# Reshaping a nanobody against RelE

Our target is the bacterial addiction module toxin RelE: MINSPCYNWHSVDERPVRWMGSSLDDLKEFPREVMQSMGHALDDAQRGGKSHHAKPLVGFGGAGVLEVVENHDGDTYRAVYTVKFEEAIYVLHAFQKKSRSGIKTSQGDLQKIERRLREARELHEEWRKHQDERG

Our starting nanobody, numbered sequentially, is: QVQLVESGGGLVQAGGSLRLSCAASGFTVDEYNMRWYRQAPGKEREWVAAISMFGIGTYYADSVKGRFTISRDNAKNTVYLQMNSLKPEDTAVYYCNVLLSADPYYNEIYWGQGTQVTVSA

Co-folded model of the target and the binder:
């Protein structure tokens, strides 16, 4: 059946997390329980899994950009990260939704996600070239 | 500069206990997955235990479950391995490590120099 997480703790199979921009600092400002819930999703992604709370981010082509949403004390928190790059899990943005109504990602948050995804793609292409030179 | 320094190893009789320390510098241990490995003479290095970022979980190899406990002290930027009910089979050099994104183009595993644990019958 499905292996437990402990079977995936081999160093060669884990992708490190790469924090884009201020994403780590932003995540660390969330309530501890929210930060830990986001950590569980990232931990699963690092070993090739997917949190049941992670969903494709709408508007990004579904191409391995995921969003995790956590509600805490009436507030909503989001983390957006990539799973499509083999070398790392890129955390693009972590933010608190300022409104309790409907669709919540502001234009500023979307622009940050778009820019950091572009930056992550550039890093991935540089990594790919560097691997060819080393290998 | 990333550095890991293991300490706390020594000679102990079977059934005894030791606590190993992994003091880290150049990064914050709470923000990354930290792991313990060991290598017995003539054997390949094997994974022993891990503690996930933000303290969300601890994980153990089957051979040490129930006997070893990994933990973290963020104020000291240090990871511990409490080893109880030690057996001669636990004799090895113990290493901690962390996987980081090094230079922008590749990942690097940083290892300490290790600490020797010897369990006498």
């Amino acid at each position: 059946m499905i292996n437990s997480p402990c079977y995936n703790w081999h160093s060669v199979d884990e992708r490190p997390v790469r924090w884009m921009g201020s994403s780590l600092d932003d995540l660390k400002e969330f309530p501890r329980e929210v930060m830990q819930s986001m950590g569980h999703a990232l931990d699963d992604a690092q070993r090739g899994g997917k949190s049941h709370h992670a969903k494709p981010l709408v508007g990004f082509g579904g191409a391995g950009v995921l969003e995790v949403v956590e509600n805490h004390d009436g507030d909503t928190y989001r983390a957006v990260y990539t799973v499509k790059f083999e070398e790392a899990i890129y955390v693009l943005h972590a933010f608190q939704k300022k409104s309790r109504s409907g669709i919540k990602t502001s234009q500023g948050d979307l622009q940050k996600i778009e820019r950091r995804l572009r930056e992550a793609r550039e890093l991935h292409e540089e990594w790919r070239k560097h691997q060819d030179e080393r290998g | 500069q990333v550095q890991l320094v293991e300490s706390g190893g020594g000679l102990v009789q079977a059934g005894g206990s030791l606590r190993l320390s992994c003091a880290a510098s150049g990064f914050t241990v709470d923000e990354y997955n930290m792991r313990w490995y060991r290598q017995a003479p003539g054997k390949e290095r094997e994974w022993v235990a891990a503690i996930s970022m933000f303290g969300i979980g601890t994980y153990y190899a089957d051979s040490v479950k129930g006997r070893f406990t990994i933990s973290r002290d963020n104020a000291k930027n240090t990871v511990y391995l409490q080893m109880n009910s030690l057996k001669p089979e636990d004799t090895a050099v113990y290493y901690c490590n962390v996987l980081l994104s090094a230079d922008p183009y590749y990942n690097e595993i940083y290892w300490g120099q290790g600490t020797q644990v010897t369990v006498s019958a």

All structures and binding changes here are computed predictions, not measurements.

## 1. G57->R/S101->P

Bearing G57->R/S101->P, the nanobody is predicted to bind more strongly, and this mutant becomes our baseline. In CDR2, where glycine makes no lasting contact, R57 lies against the target's H40 and forms salt bridges with D43 and D44, despite the positive R47 nearby. In CDR3, P101 settles against target R18. Either replacement could be helping.

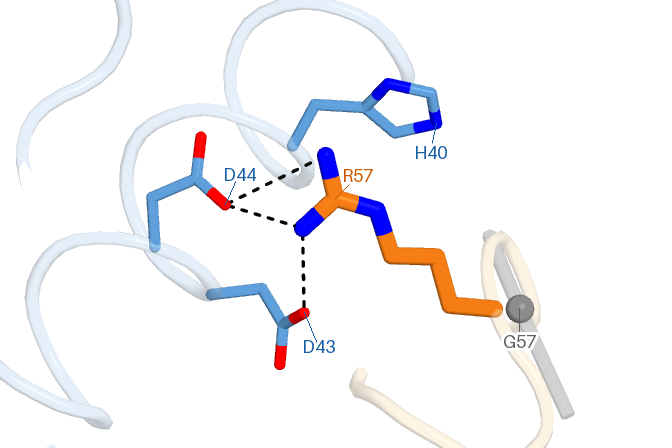
G57->R beside target H40, D43 and D44, with the old side chain gray, the new one orange and target residues blue. In every panel, a dashed line is a polar contact in that particular model; the text counts only contacts that most of the models share.

## 2. F54->D/Y59->W

We examine binding for F54->D/Y59->W, and the prediction is a large loss. The baseline's F54 nestles among target W19, L27, M35 and G39, while its Y59 hydrogen-bonds to target D43 and R47. The mutant cannot be placed reliably, so we can only suspect that the greasy patch rejects a charge.

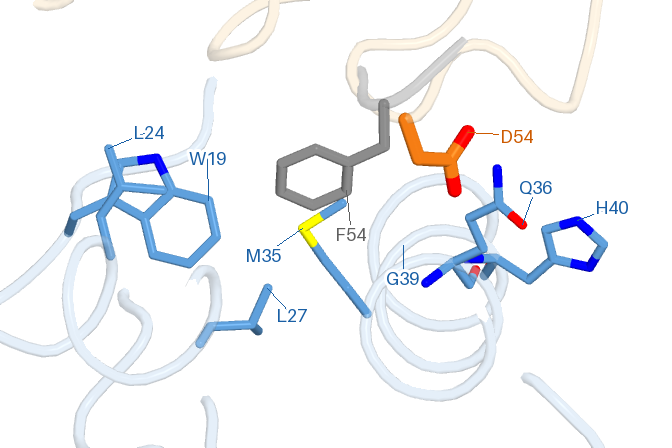
F54->D, laid onto the earlier pose, among target W19, L27, M35 and G39.

## 3. S52->L/R57->L

Against RelE, S52->L/R57->L is predicted to perform on par with the baseline, which we keep. L57 still touches target H40 but gives up the salt bridges, while L52 gains packing against target H40 and D43. Perhaps one offsets the other.

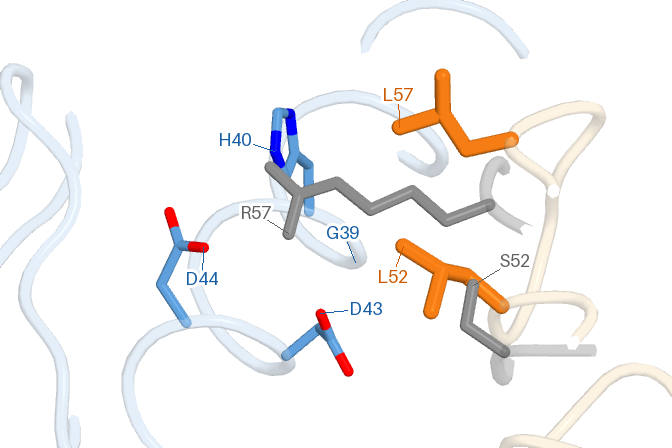
S52->L and R57->L near target H40, D43 and D44.

## 4. Y59->D/N107->D

With Y59->D/N107->D, the nanobody is expected to bind less strongly, so we take neither. Notice that both aspartates form salt bridges, D59 with target R47 and D107 with target R18. These apparently cannot repay the loss of tyrosine's packing and hydrogen bonds, and of asparagine's bond to the target's E87 backbone.

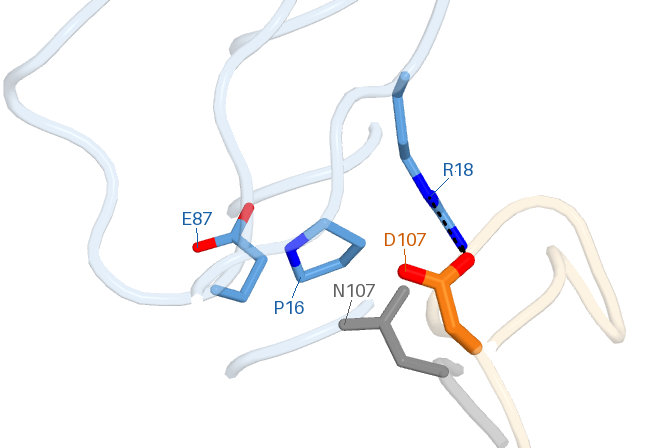
N107->D near target P16, R18 and E87.

## 5. G55->S/I56->V

Turning to G55->S/I56->V, we find a gain in predicted binding, and both replacements join the baseline. S55, like the glycine before it, has no stable partner, and V56 touches target Q36, G39 and H40 just as isoleucine does. The contacts leave this gain unexplained.

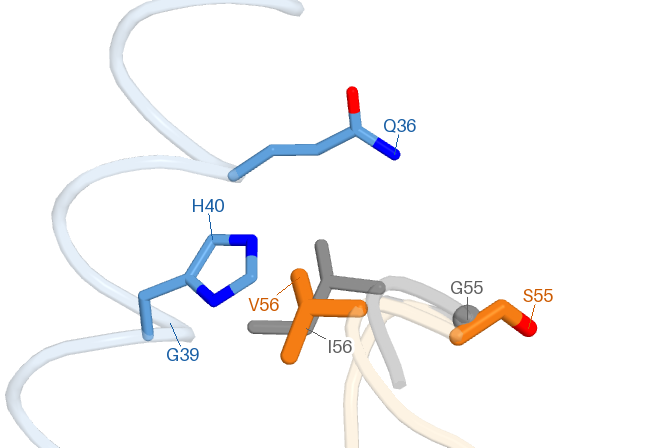
G55->S and I56->V beside target Q36, G39 and H40.

## 6. E31->W/R57->N

Against the target, E31->W/R57->N is modelled as worse than the baseline, which stays. In CDR1, W31 rests on target L24 and K28 but loses glutamate's salt bridge to that lysine. N57 offers a hydrogen bond to target D43 in place of arginine's salt bridges. Losing charge pairing in both loops plausibly explains the decline.

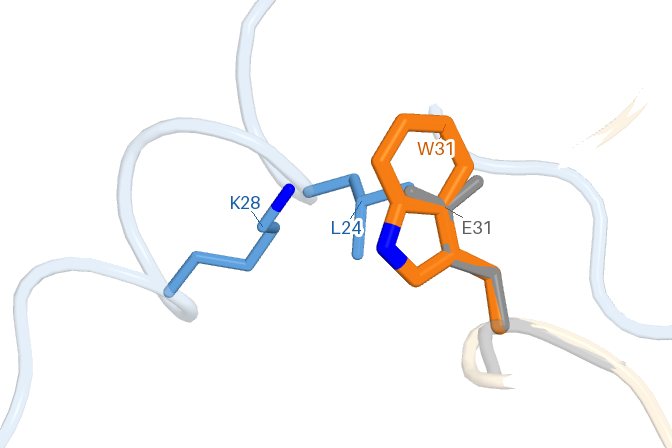
E31->W beside target L24 and K28.

## 7. V56->L/Y105->K

Carrying V56->L/Y105->K, the nanobody is predicted to bind more weakly, and we set it aside. Although larger than valine, L56 only grazes target Q36 and H40. Y105 spreads across the target's helical L123, E126, W127 and H130, whereas lysine reaches only H130. Both sites seem to lose their fit.

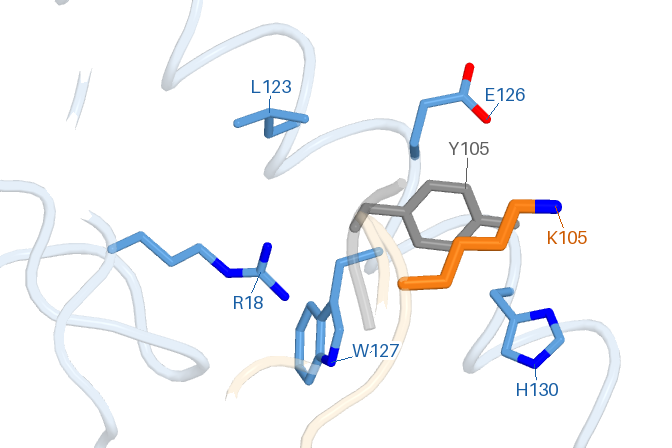
Y105->K against target L123, E126, W127 and H130.

## 8. Y106->T/N107->E

For Y106->T/N107->E, the computed result is a gain in binding, giving us a new baseline. E107 stays against target P16 and trades a hydrogen bond to the E87 backbone for a salt bridge with R18. T106 loses tyrosine's contact with target R134, and the backbone hydrogen bond to R18 passes to the nanobody's Y105. The charge pair may help, but so may the rearranged loop contacts.

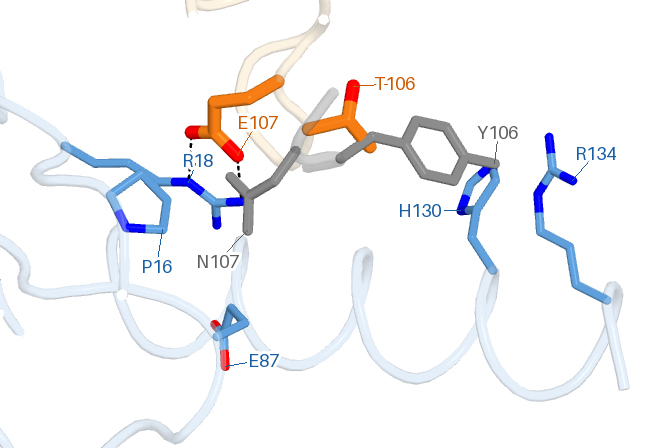
Y106->T and N107->E near target P16, R18, E87 and R134.

## 9. D30->W/Y105->T

Against RelE, D30->W/Y105->T is expected to perform worse, so the baseline holds. W30 gives up a salt bridge with target R32 and hardly engages anything in return. T105 keeps its backbone bond to target R18 but no longer reaches W127 or H130, suggesting that threonine covers too little of that helix.

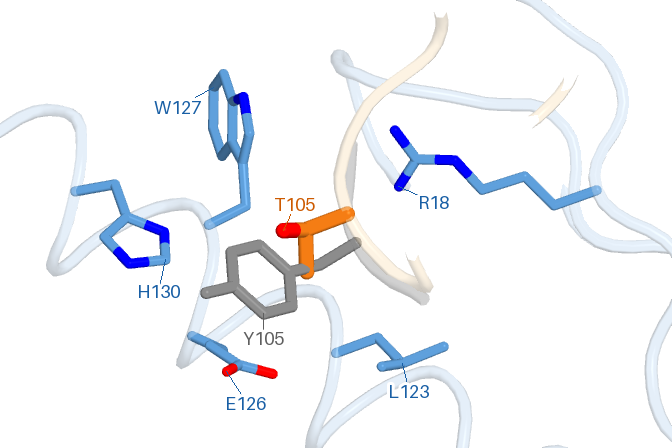
Y105->T near target R18, L123, E126, W127 and H130.

## 10. Y105->I/E107->S

Bearing Y105->I/E107->S, the nanobody binds with about the same predicted strength, and the baseline is unchanged. Isoleucine covers the same target helix residues as tyrosine, so a ring seems dispensable. S107 swaps the salt bridge to target R18 for a hydrogen bond, and new backbone bonds between CDR3 and that arginine may compensate.

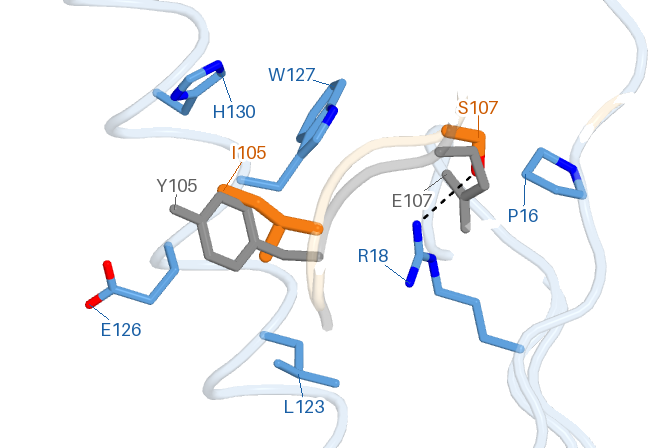
Y105->I and E107->S near target P16, R18, L123, E126, W127 and H130.

## 11. V56->F/L99->D

When we examine V56->F/L99->D, predicted binding falls far below the baseline, and we discard both. F56 keeps target Q36 but loses G39 and H40, as though too bulky to sit close to the helix. D99 replaces a leucine that brushes target P16, adding a charge with no steady partner on RelE.

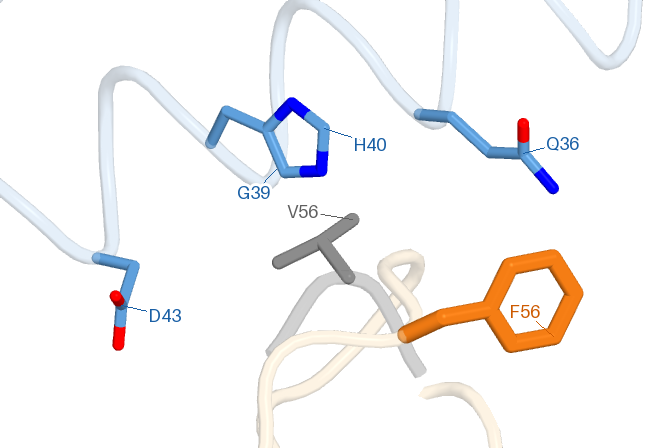
V56->F beside target Q36, G39, H40 and D43.

## 12. D30->E/R35->Y

Against the target, D30->E/R35->Y is predicted to fare worse, and we leave it behind. Yet E30 preserves the salt bridge to target R32, and Y35 gains a hydrogen bond to target E14. The cost may be indirect: the nanobody's F54 loses its backbone bonds to target R32 and Q36, and its contact with G39.

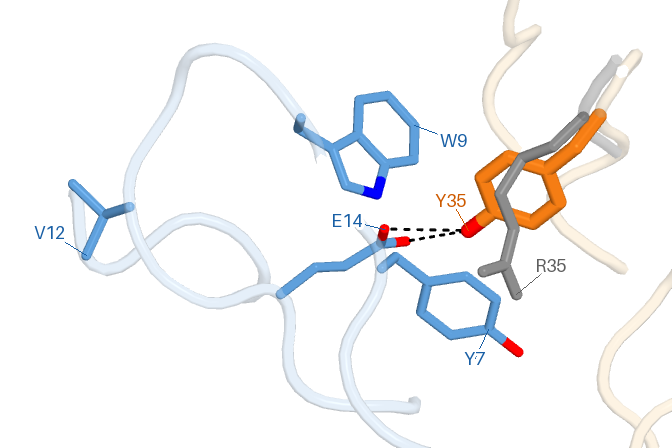
R35->Y near target Y7, W9, V12 and E14.

## 13. S55->L/Y59->S

With S55->L/Y59->S, modelled binding is weaker, so we keep neither. Position 55 only skims target Q36 either way. The likelier cause is S59, which loses tyrosine's packing and hydrogen bonds with target D43 and R47. The nanobody's R57 also loses its bridge to target D44.

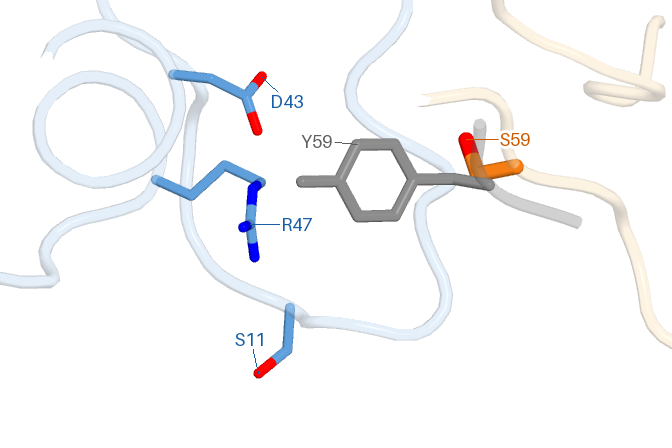
Y59->S near target S11, D43 and R47.

## 14. D30->S/Y59->I

Looking at D30->S/Y59->I, we get a loss in computed binding, and the baseline stands. Neither new residue holds on to RelE. Serine forfeits the charge pair with target R32, and isoleucine has no hydroxyl to offer target D43 and R47. Either loss could matter.

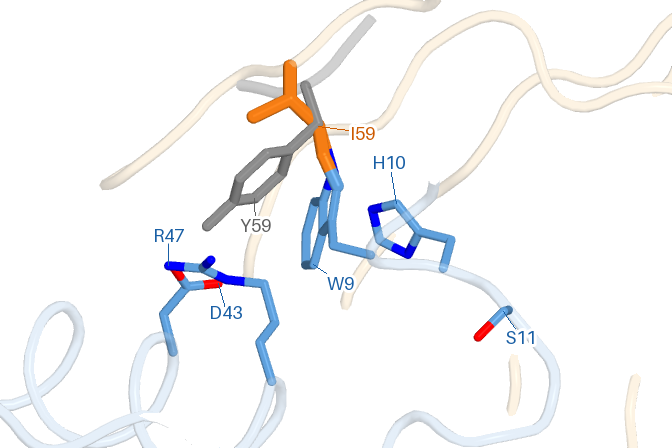
Y59->I near target W9, S11, D43 and R47.

## 15. D30->L/S52->F

Against RelE, D30->L/S52->F is predicted to perform worse than the baseline and is not kept. F52 gains packing against target D43, Q46 and R47. However, L30 loses the bridge to target R32, and the nanobody's F54 loses its backbone bonds, which may outweigh the added surface.

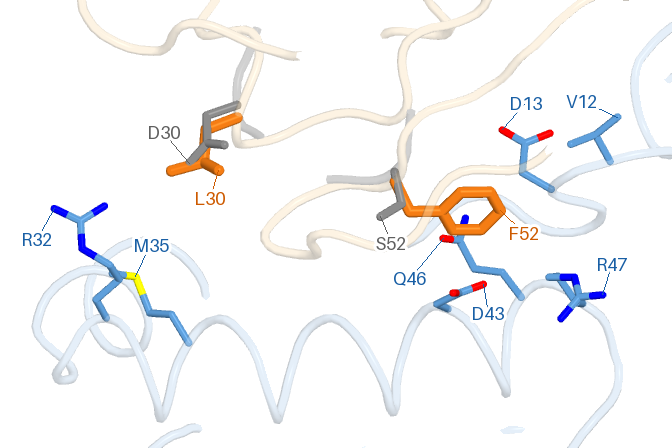
D30->L and S52->F near target R32, D43, Q46 and R47.

## What RelE wants from a binder

Our best design carries G55->S/I56->V/G57->R/S101->P/Y106->T/N107->E and is predicted to bind far better than the start, with a confidently modelled interface.

Its sequence is: QVQLVESGGGLVQAGGSLRLSCAASGFTVDEYNMRWYRQAPGKEREWVAAISMFSVRTYYADSVKGRFTISRDNAKNTVYLQMNSLKPEDTAVYYCNVLLPADPYTEEIYWGQGTQVTVSA

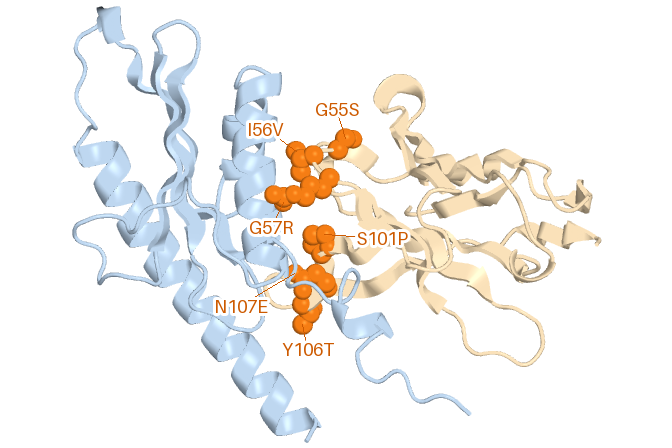
The final complex, with RelE pale blue, the nanobody pale orange and side chains that differ from the start as orange spheres.

So what do the predictions favor? Replacements come in pairs, so each preference is an inference. In CDR2, they favor an aromatic residue at 54 for the hydrophobic patch of target W19, L27 and M35, a compact valine at 56 against target G39, and tyrosine at 59 to reach target D43 and R47. Arginine at 57 suits target D43 and D44, although leucines at both 52 and 57 do about as well.

In CDR1, they favor aspartate at 30 and glutamate at 31, facing target R32 and K28. In CDR3, they favor tyrosine or isoleucine at 105 to cover the target helix around W127, and glutamate at 107 for target R18, though serine with added backbone bonds appears to serve too.

They argue against acids at nanobody positions 54 and 99, leucine or phenylalanine at 56, lysine or threonine at 105, and giving up D30 or Y59. A new contact is always worth weighing against the ones it displaces.